# Antibody substitutions against a Bacteroidota carrier domain

The target is a carrier domain-containing protein from Bacteroidota.

Target sequence: MEEQKVIELIAEALEVGIETIASETLLDDLEEYDSMGKLSIIVILDEEYDKSLSGEEMASFKTVSDIISFALK

Starting antibody Fv, numbered sequentially along each chain: VH: QVQLVQSGAEMKKPGSSVKVSCKASGGKLDLRIIDWVRQAPGQGLEWMGGILVFFDEAKYAEKFQGRLTITADRATNTAYMELSSLRFEDTAIYYCARKKMVTISSSFYAYWGQGTLVTVSS VL: DIVMTQSPLSLPVTPGEPASISCRSNQSLLNKQRRTQLNWYLQRPGQSPQVLIYFVSNRYPGVPDRFSGSGSGTDFTLKISRVEAEDVGVYYCMQNLQGTATFGPGTKVDIK

All structures and binding outcomes here are computed predictions, not measurements.

## The heavy-chain loops and the target's helical face

What does heavy L31I, in CDR-H1, do to the starting design?

The candidate is predicted to bind more tightly and becomes the reference, the best design so far. Heavy Leu31 makes no steady contact, whereas isoleucine rests against target Ile42, Val43 and Asp46. Branching nearer the backbone probably suits this largely nonpolar patch, even though heavy Arg32 loses its salt bridge to target Asp46.

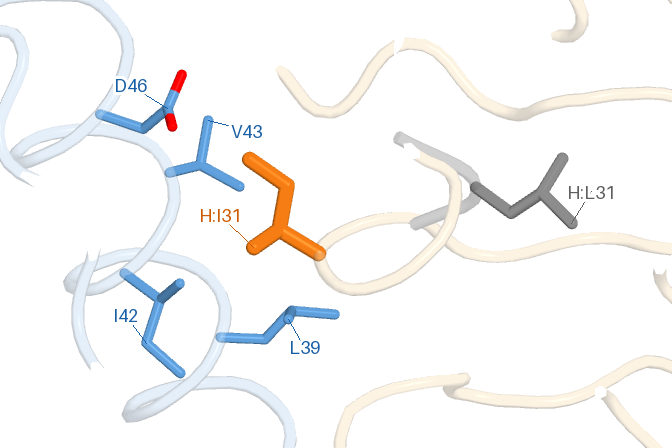
Heavy L31I beside target Leu39, Ile42, Val43 and Asp46, with the old side chain gray and overlaid on the new pose, the new one orange and the target blue. Dashes in these pictures mark polar contacts in a single prediction; the discussion ignores those that don't recur across predictions.

How does heavy E57D + S105R + S106R + light Q33G compare?

It is predicted to bind far more weakly, with no reliable placement on the target. In the reference, heavy Glu57 hydrogen-bonds to target Ser35, while heavy Ser105 and light Gln33 hydrogen-bond to target Glu15. Shortening or replacing these partners may break the bonds, but no single substitution can be blamed.

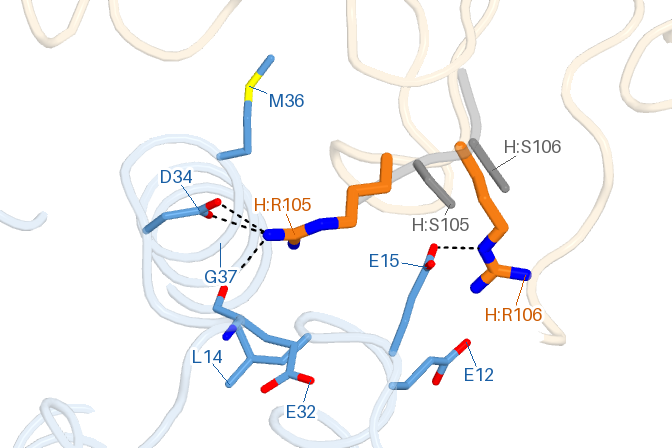
Heavy S105R + S106R with target residues including Glu15, Glu32 and Asp34.

What comes of heavy M101L + light Q33L?

This pair is predicted to bind more tightly and is carried forward. In CDR-H3, heavy Met101 touches only target Leu39, while leucine also reaches Met36 and Ser40. Light Leu33 still lies against target Glu15 but gives up glutamine's hydrogen bond. Fuller nonpolar packing is a plausible cause, though neither substitution is tested alone.

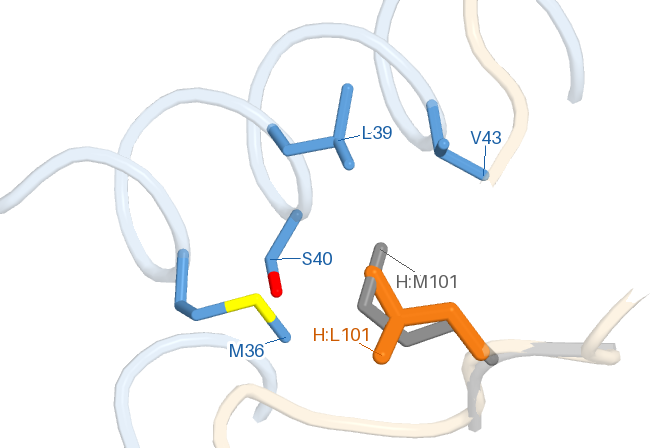
Heavy M101L among target Met36, Leu39, Ser40 and Val43.

What about heavy I31F + I33L + L52Y + light L33H?

Predicted binding is far weaker, and no dependable pose emerges. The three original heavy residues together cover target Met36, Leu39, Ile42 and Val43. Two new rings and a differently branched side chain may not fit that surface, though this remains an inference.

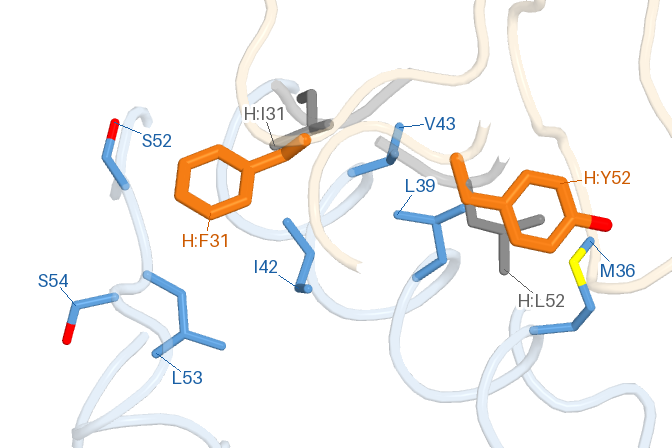
Heavy I31F + L52Y with target residues including Met36, Leu39, Ile42 and Val43.

## The target's acidic residues

How does heavy L29I + I104R fare?

It is predicted to bind more tightly and takes over as the reference. Heavy position 29 has no steady contact before or after. In CDR-H3, heavy Arg104 keeps isoleucine's backbone hydrogen bond to target Ala13 and most of its packing, adding a salt bridge to Asp34 and a hydrogen bond to the Glu32 backbone. Arginine suits these acidic surroundings, but the pair does not prove that charge causes the gain.

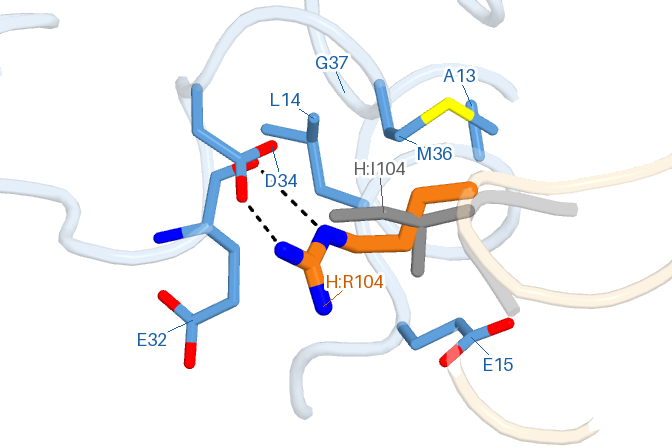
Heavy I104R with target residues including Ala13, Glu15, Glu32 and Asp34.

What is the effect of heavy R32K + F108Y?

The candidate is predicted to bind more weakly. Heavy Arg32 forms a salt bridge with target Glu47, whereas lysine pairs with Asp46 and leans on Val43. Neighboring heavy Ile31 loses all its packing on the target. Heavy position 108 makes no steady contact with either ring.

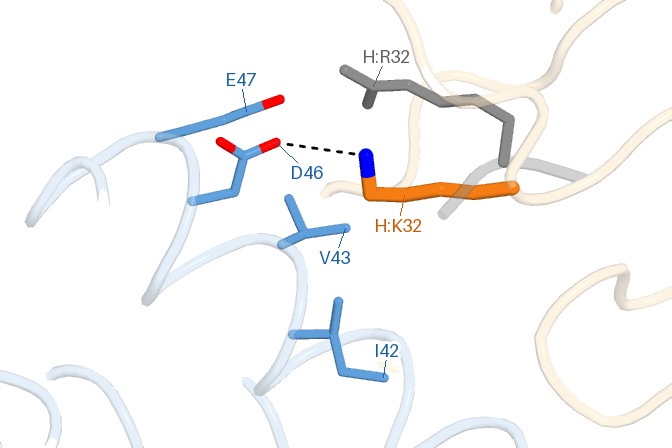
Heavy R32K beside target Ile42, Val43, Asp46 and Glu47.

And heavy R32K by itself?

It too is predicted to bind more weakly, so this substitution is enough to cause a loss. Lysine again pairs with target Asp46 instead of Glu47, and heavy Ile31 slips off target Val43. Positive charge alone seems insufficient; arginine's longer reach and broad tip may hold the loop in a better position.

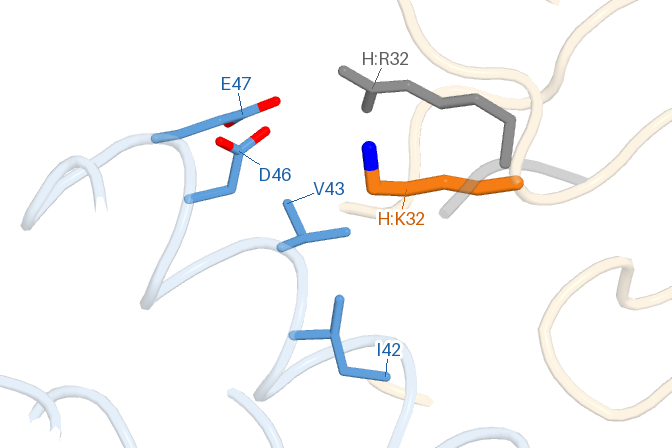
Heavy R32K alone, with target Ile42, Val43, Asp46 and Glu47.

Where does heavy V102I + light R35L leave things?

It is predicted to bind about as tightly, and the reference stays. Heavy position 102 only grazes target Ser40 with either side chain. Light Leu35 gives up arginine's salt bridge to target Glu12, suggesting that this bridge contributes little.

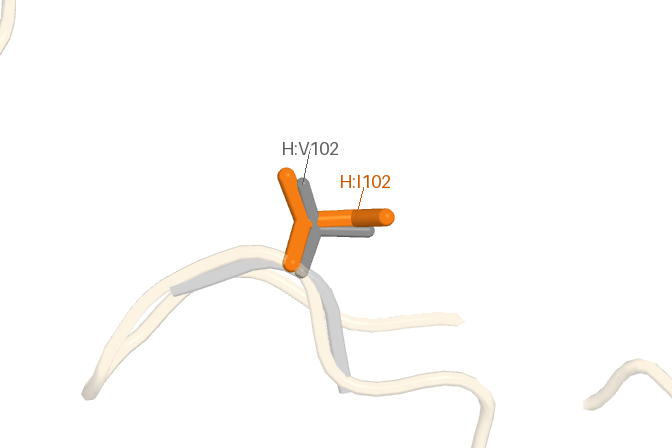
Heavy V102I, with no target residue near enough to be drawn.

## CDR-H2 and CDR-H3

What happens with heavy L52Y + F55Y + L101F + light L33Y?

These substitutions are together predicted to bind far more weakly. Heavy Tyr52 keeps only target Met36, losing Ser35 and Leu39. Heavy Tyr55 hydrogen-bonds to the target Ser35 backbone but abandons phenylalanine's packing on Lys38, Leu39 and Ile42. Heavy Phe101 loses target Ser40, while light Tyr33 trades target Glu12 for Glu32. The larger side chains appear to disrupt a close fit around target Leu39.

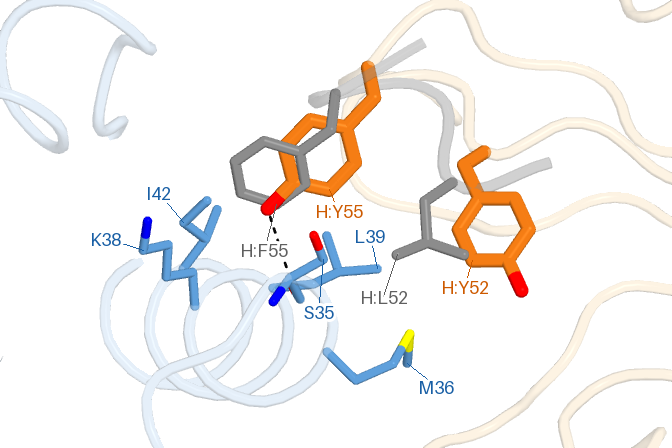
Heavy L52Y + F55Y with target Ser35, Met36, Lys38, Leu39 and Ile42.

How does the target receive heavy E57P + K100N + L101E + T103D?

The candidate is predicted to bind far more weakly and cannot be placed with confidence. It removes the side chains that bond to target Ser35 and Glu47, puts an acid where leucine meets target Met36 and Leu39, and puts another where threonine hydrogen-bonds to target Glu15. Charge repulsion and lost packing could both contribute.

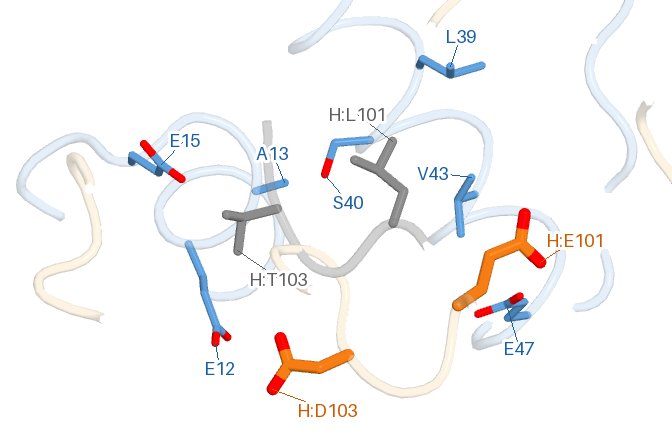
Heavy L101E + T103D laid onto the reference pose, with target residues including Glu15, Leu39 and Glu47.

What does heavy L52I do alone?

Predicted binding is essentially unchanged, so the reference keeps leucine. Isoleucine holds target Met36 and Leu39 but loses Ser35, and heavy Phe55 loses target Leu39 and Ile42. This CDR-H2 site apparently accepts either aliphatic shape, and fewer contacts need not mean weaker predicted binding.

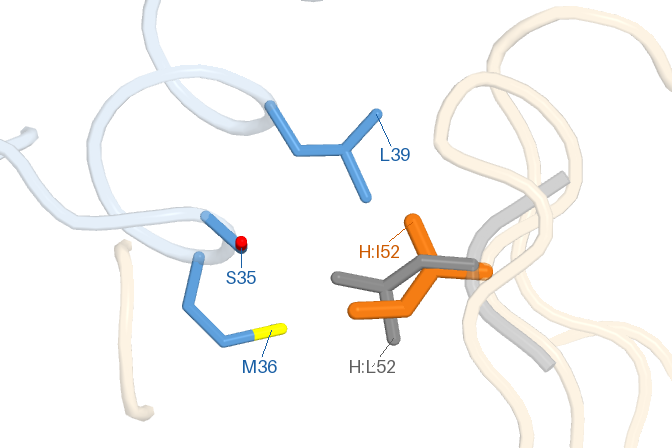
Heavy L52I against target Ser35, Met36 and Leu39.

What follows from heavy L52F + T103S + R104I + light K32R?

The result is predicted to bind far more weakly. Heavy Phe52, like tyrosine, touches only target Met36. Heavy Ser103 keeps its hydrogen bond to target Glu15 but loses Glu12, and heavy Ile104 loses target Glu15, Glu32 and Asp34. The salt bridge at light position 32 moves from target Glu32 to Glu15. Both loops and the light chain change, so the cost cannot be apportioned.

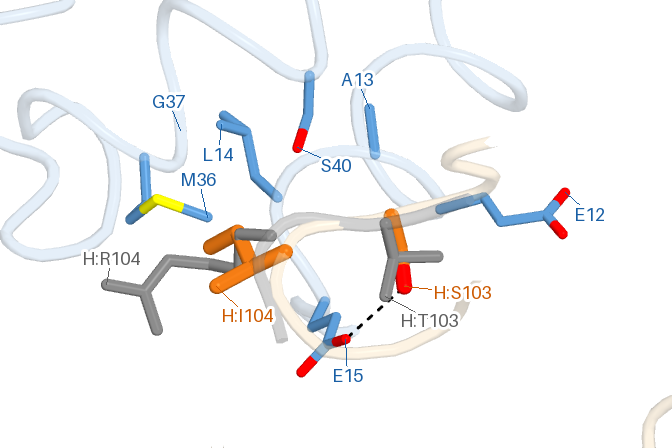
Heavy T103S + R104I with target residues including Glu12, Ala13, Glu15 and Ser40.

How about heavy L52F + T103S + S105R + light Q98R?

This combination is also predicted to bind far more weakly, despite retaining heavy Arg104. Heavy Phe52 again loses target Ser35 and Leu39, and heavy Ser103 loses target Glu12. Heavy Arg105 keeps a backbone hydrogen bond to target Glu15 but not serine's side-chain bond. Light position 98 has no steady contact either way. A ring at heavy 52 is a recurring suspect, although never isolated.

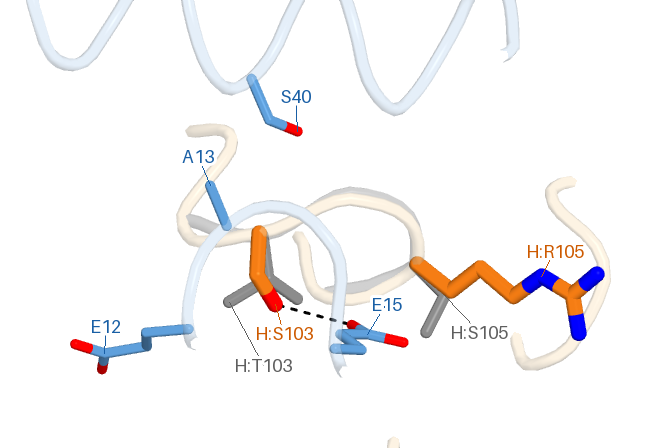
Heavy T103S + S105R with target Glu12, Ala13, Glu15 and Ser40.

What is the outcome of heavy F54Y + S105F?

The pair is predicted to bind more weakly. Heavy Tyr54 still rests on target Ile42, but replaces phenylalanine's packing on Leu53, Ser54 and Gly55 with hydrogen bonds to their backbone. Heavy Phe105 lacks serine's hydroxyl and keeps only the backbone bond to target Glu15. The new hydrogen bonds seemingly fail to repay these losses.

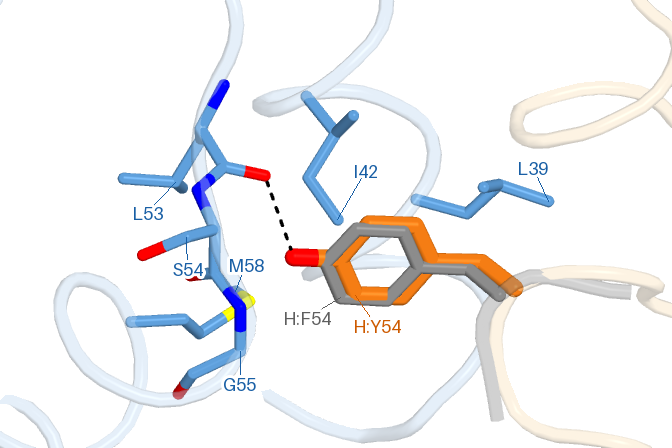
Heavy F54Y with target residues including Ile42, Leu53, Ser54 and Gly55.

## The light chain and the heavy-chain loops

How does heavy L101F + T103H + R104L + light N31E perform?

It is predicted to bind more weakly. Heavy Phe101 trades target Met36 and Ser40 for Val43, and heavy His103 hydrogen-bonds to target Glu12 instead of Glu15. Heavy Leu104 moves to target Glu12, Ala13 and Ile44, without the backbone bond to Ala13. Light Glu31 loses asparagine's hydrogen bond to target Glu15, perhaps through repulsion. CDR-H3 appears to have shifted from its seat.

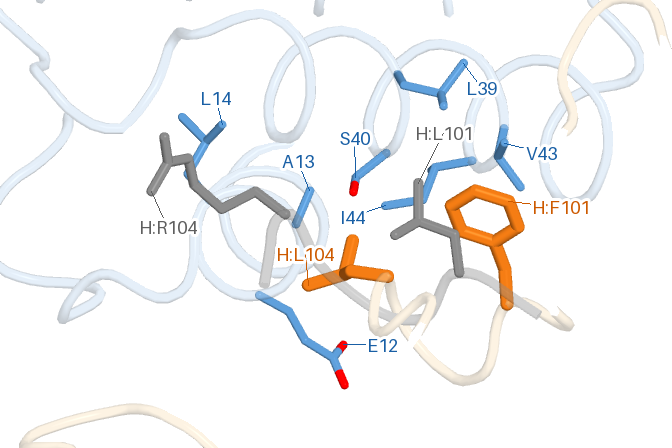
Heavy L101F + R104L, with the old binder overlaid on the new pose and target residues including Ala13, Leu39, Val43 and Ile44.

What results from heavy S106A + light L33S + Q37I + V56A?

This candidate is predicted to bind more tightly and becomes the reference. Light Ser33 merely brushes target Glu15, where leucine lay against Glu12 and Glu15. Heavy position 106 skims target Glu15 before and after, and light positions 37 and 56 make no steady contact. The contacts do not explain the gain.

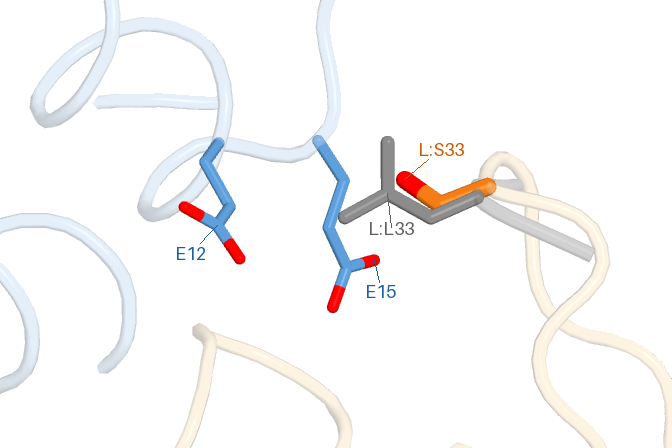
Light L33S near target Glu12 and Glu15.

What does heavy V102L + R104L do?

It is predicted to bind about equally well and is not kept. Heavy position 102 still only grazes target Ser40. Heavy Leu104 loses the bonds to target Glu32 and Asp34, yet preserves the backbone bond to Ala13 and packing on Leu14, Glu15, Glu32, Met36 and Gly37. That seating may matter more than charge. Heavy Lys100 also loses its salt bridge to target Glu47 without evident cost.

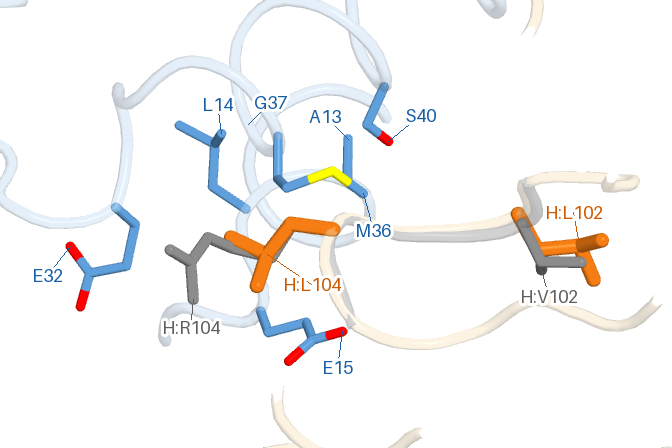
Heavy V102L + R104L with target residues including Ala13, Leu14, Glu32 and Ser40.

What happens with heavy R32L + V102T?

The candidate is predicted to bind more weakly. Neither new residue holds a steady contact, so the heavy Arg32 salt bridge to target Glu47 is gone. Heavy Ile31 loses target Val43 and Asp46, and new bonds from heavy Lys28 to target Asp46 and Ser52 apparently do not compensate. The resemblance to heavy R32K points to the missing arginine.

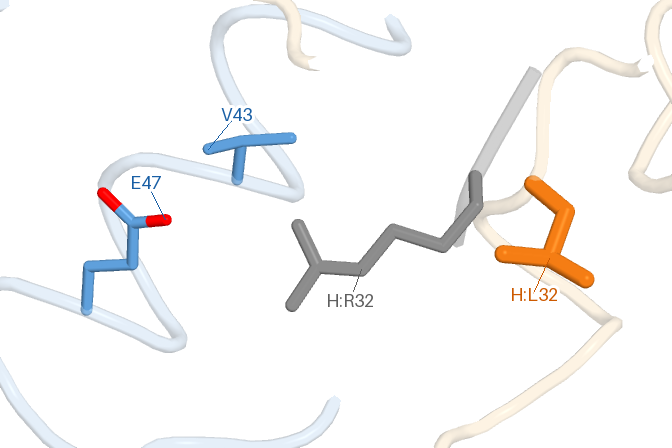
Heavy R32L near target Val43 and Glu47.

## The whole interface

The best design carries heavy L29I + L31I + M101L + I104R + S106A and light Q33S + Q37I + V56A. It is predicted to bind far more tightly than the start, with a confidently modelled interface.

Final sequence: VH: QVQLVQSGAEMKKPGSSVKVSCKASGGKIDIRIIDWVRQAPGQGLEWMGGILVFFDEAKYAEKFQGRLTITADRATNTAYMELSSLRFEDTAIYYCARKKLVTRSASFYAYWGQGTLVTVSS VL: DIVMTQSPLSLPVTPGEPASISCRSNQSLLNKSRRTILNWYLQRPGQSPQVLIYFASNRYPGVPDRFSGSGSGTDFTLKISRVEAEDVGVYYCMQNLQGTATFGPGTKVDIK

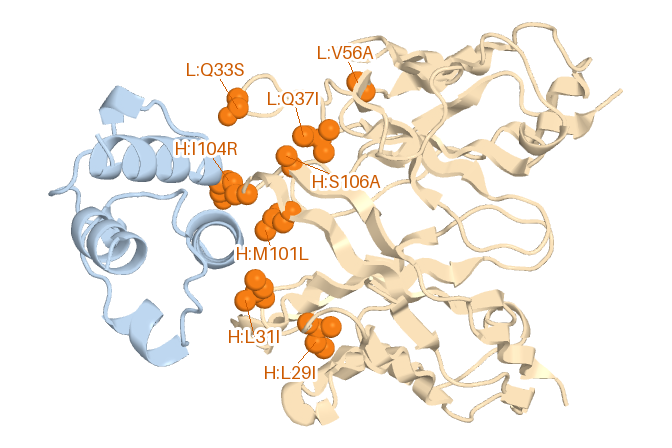
The final complex, with the target pale blue, the binder pale orange and side chains that differ from the start as orange spheres.

The predictions favor medium-sized aliphatic side chains over target Met36, Leu39, Ile42 and Val43: isoleucine at heavy 31 and 33, leucine or isoleucine at heavy 52, and leucine at heavy 101. Heavy Phe54 and Phe55 extend this cover toward target Gly55 and Lys38, with heavy Glu57 bonding to target Ser35.

At the acidic edges, they favor heavy Arg32 facing target Glu47, and small polar partners for target Glu15 at heavy Thr103, heavy Ser105 and light Asn31. Heavy 104 can be arginine or leucine, seemingly provided it stays packed and keeps its backbone bond to target Ala13. Heavy 102 tolerates several aliphatic residues, and light 33 needs no large side chain.

The clearest thing to avoid is replacing heavy Arg32, even with lysine. Rings at heavy 31, 52 or 101, tyrosine at heavy 54 or 55, bulk at heavy 105 and new acids near target Glu15 all accompany weaker predicted binding, though only in combinations that leave their individual costs unknown.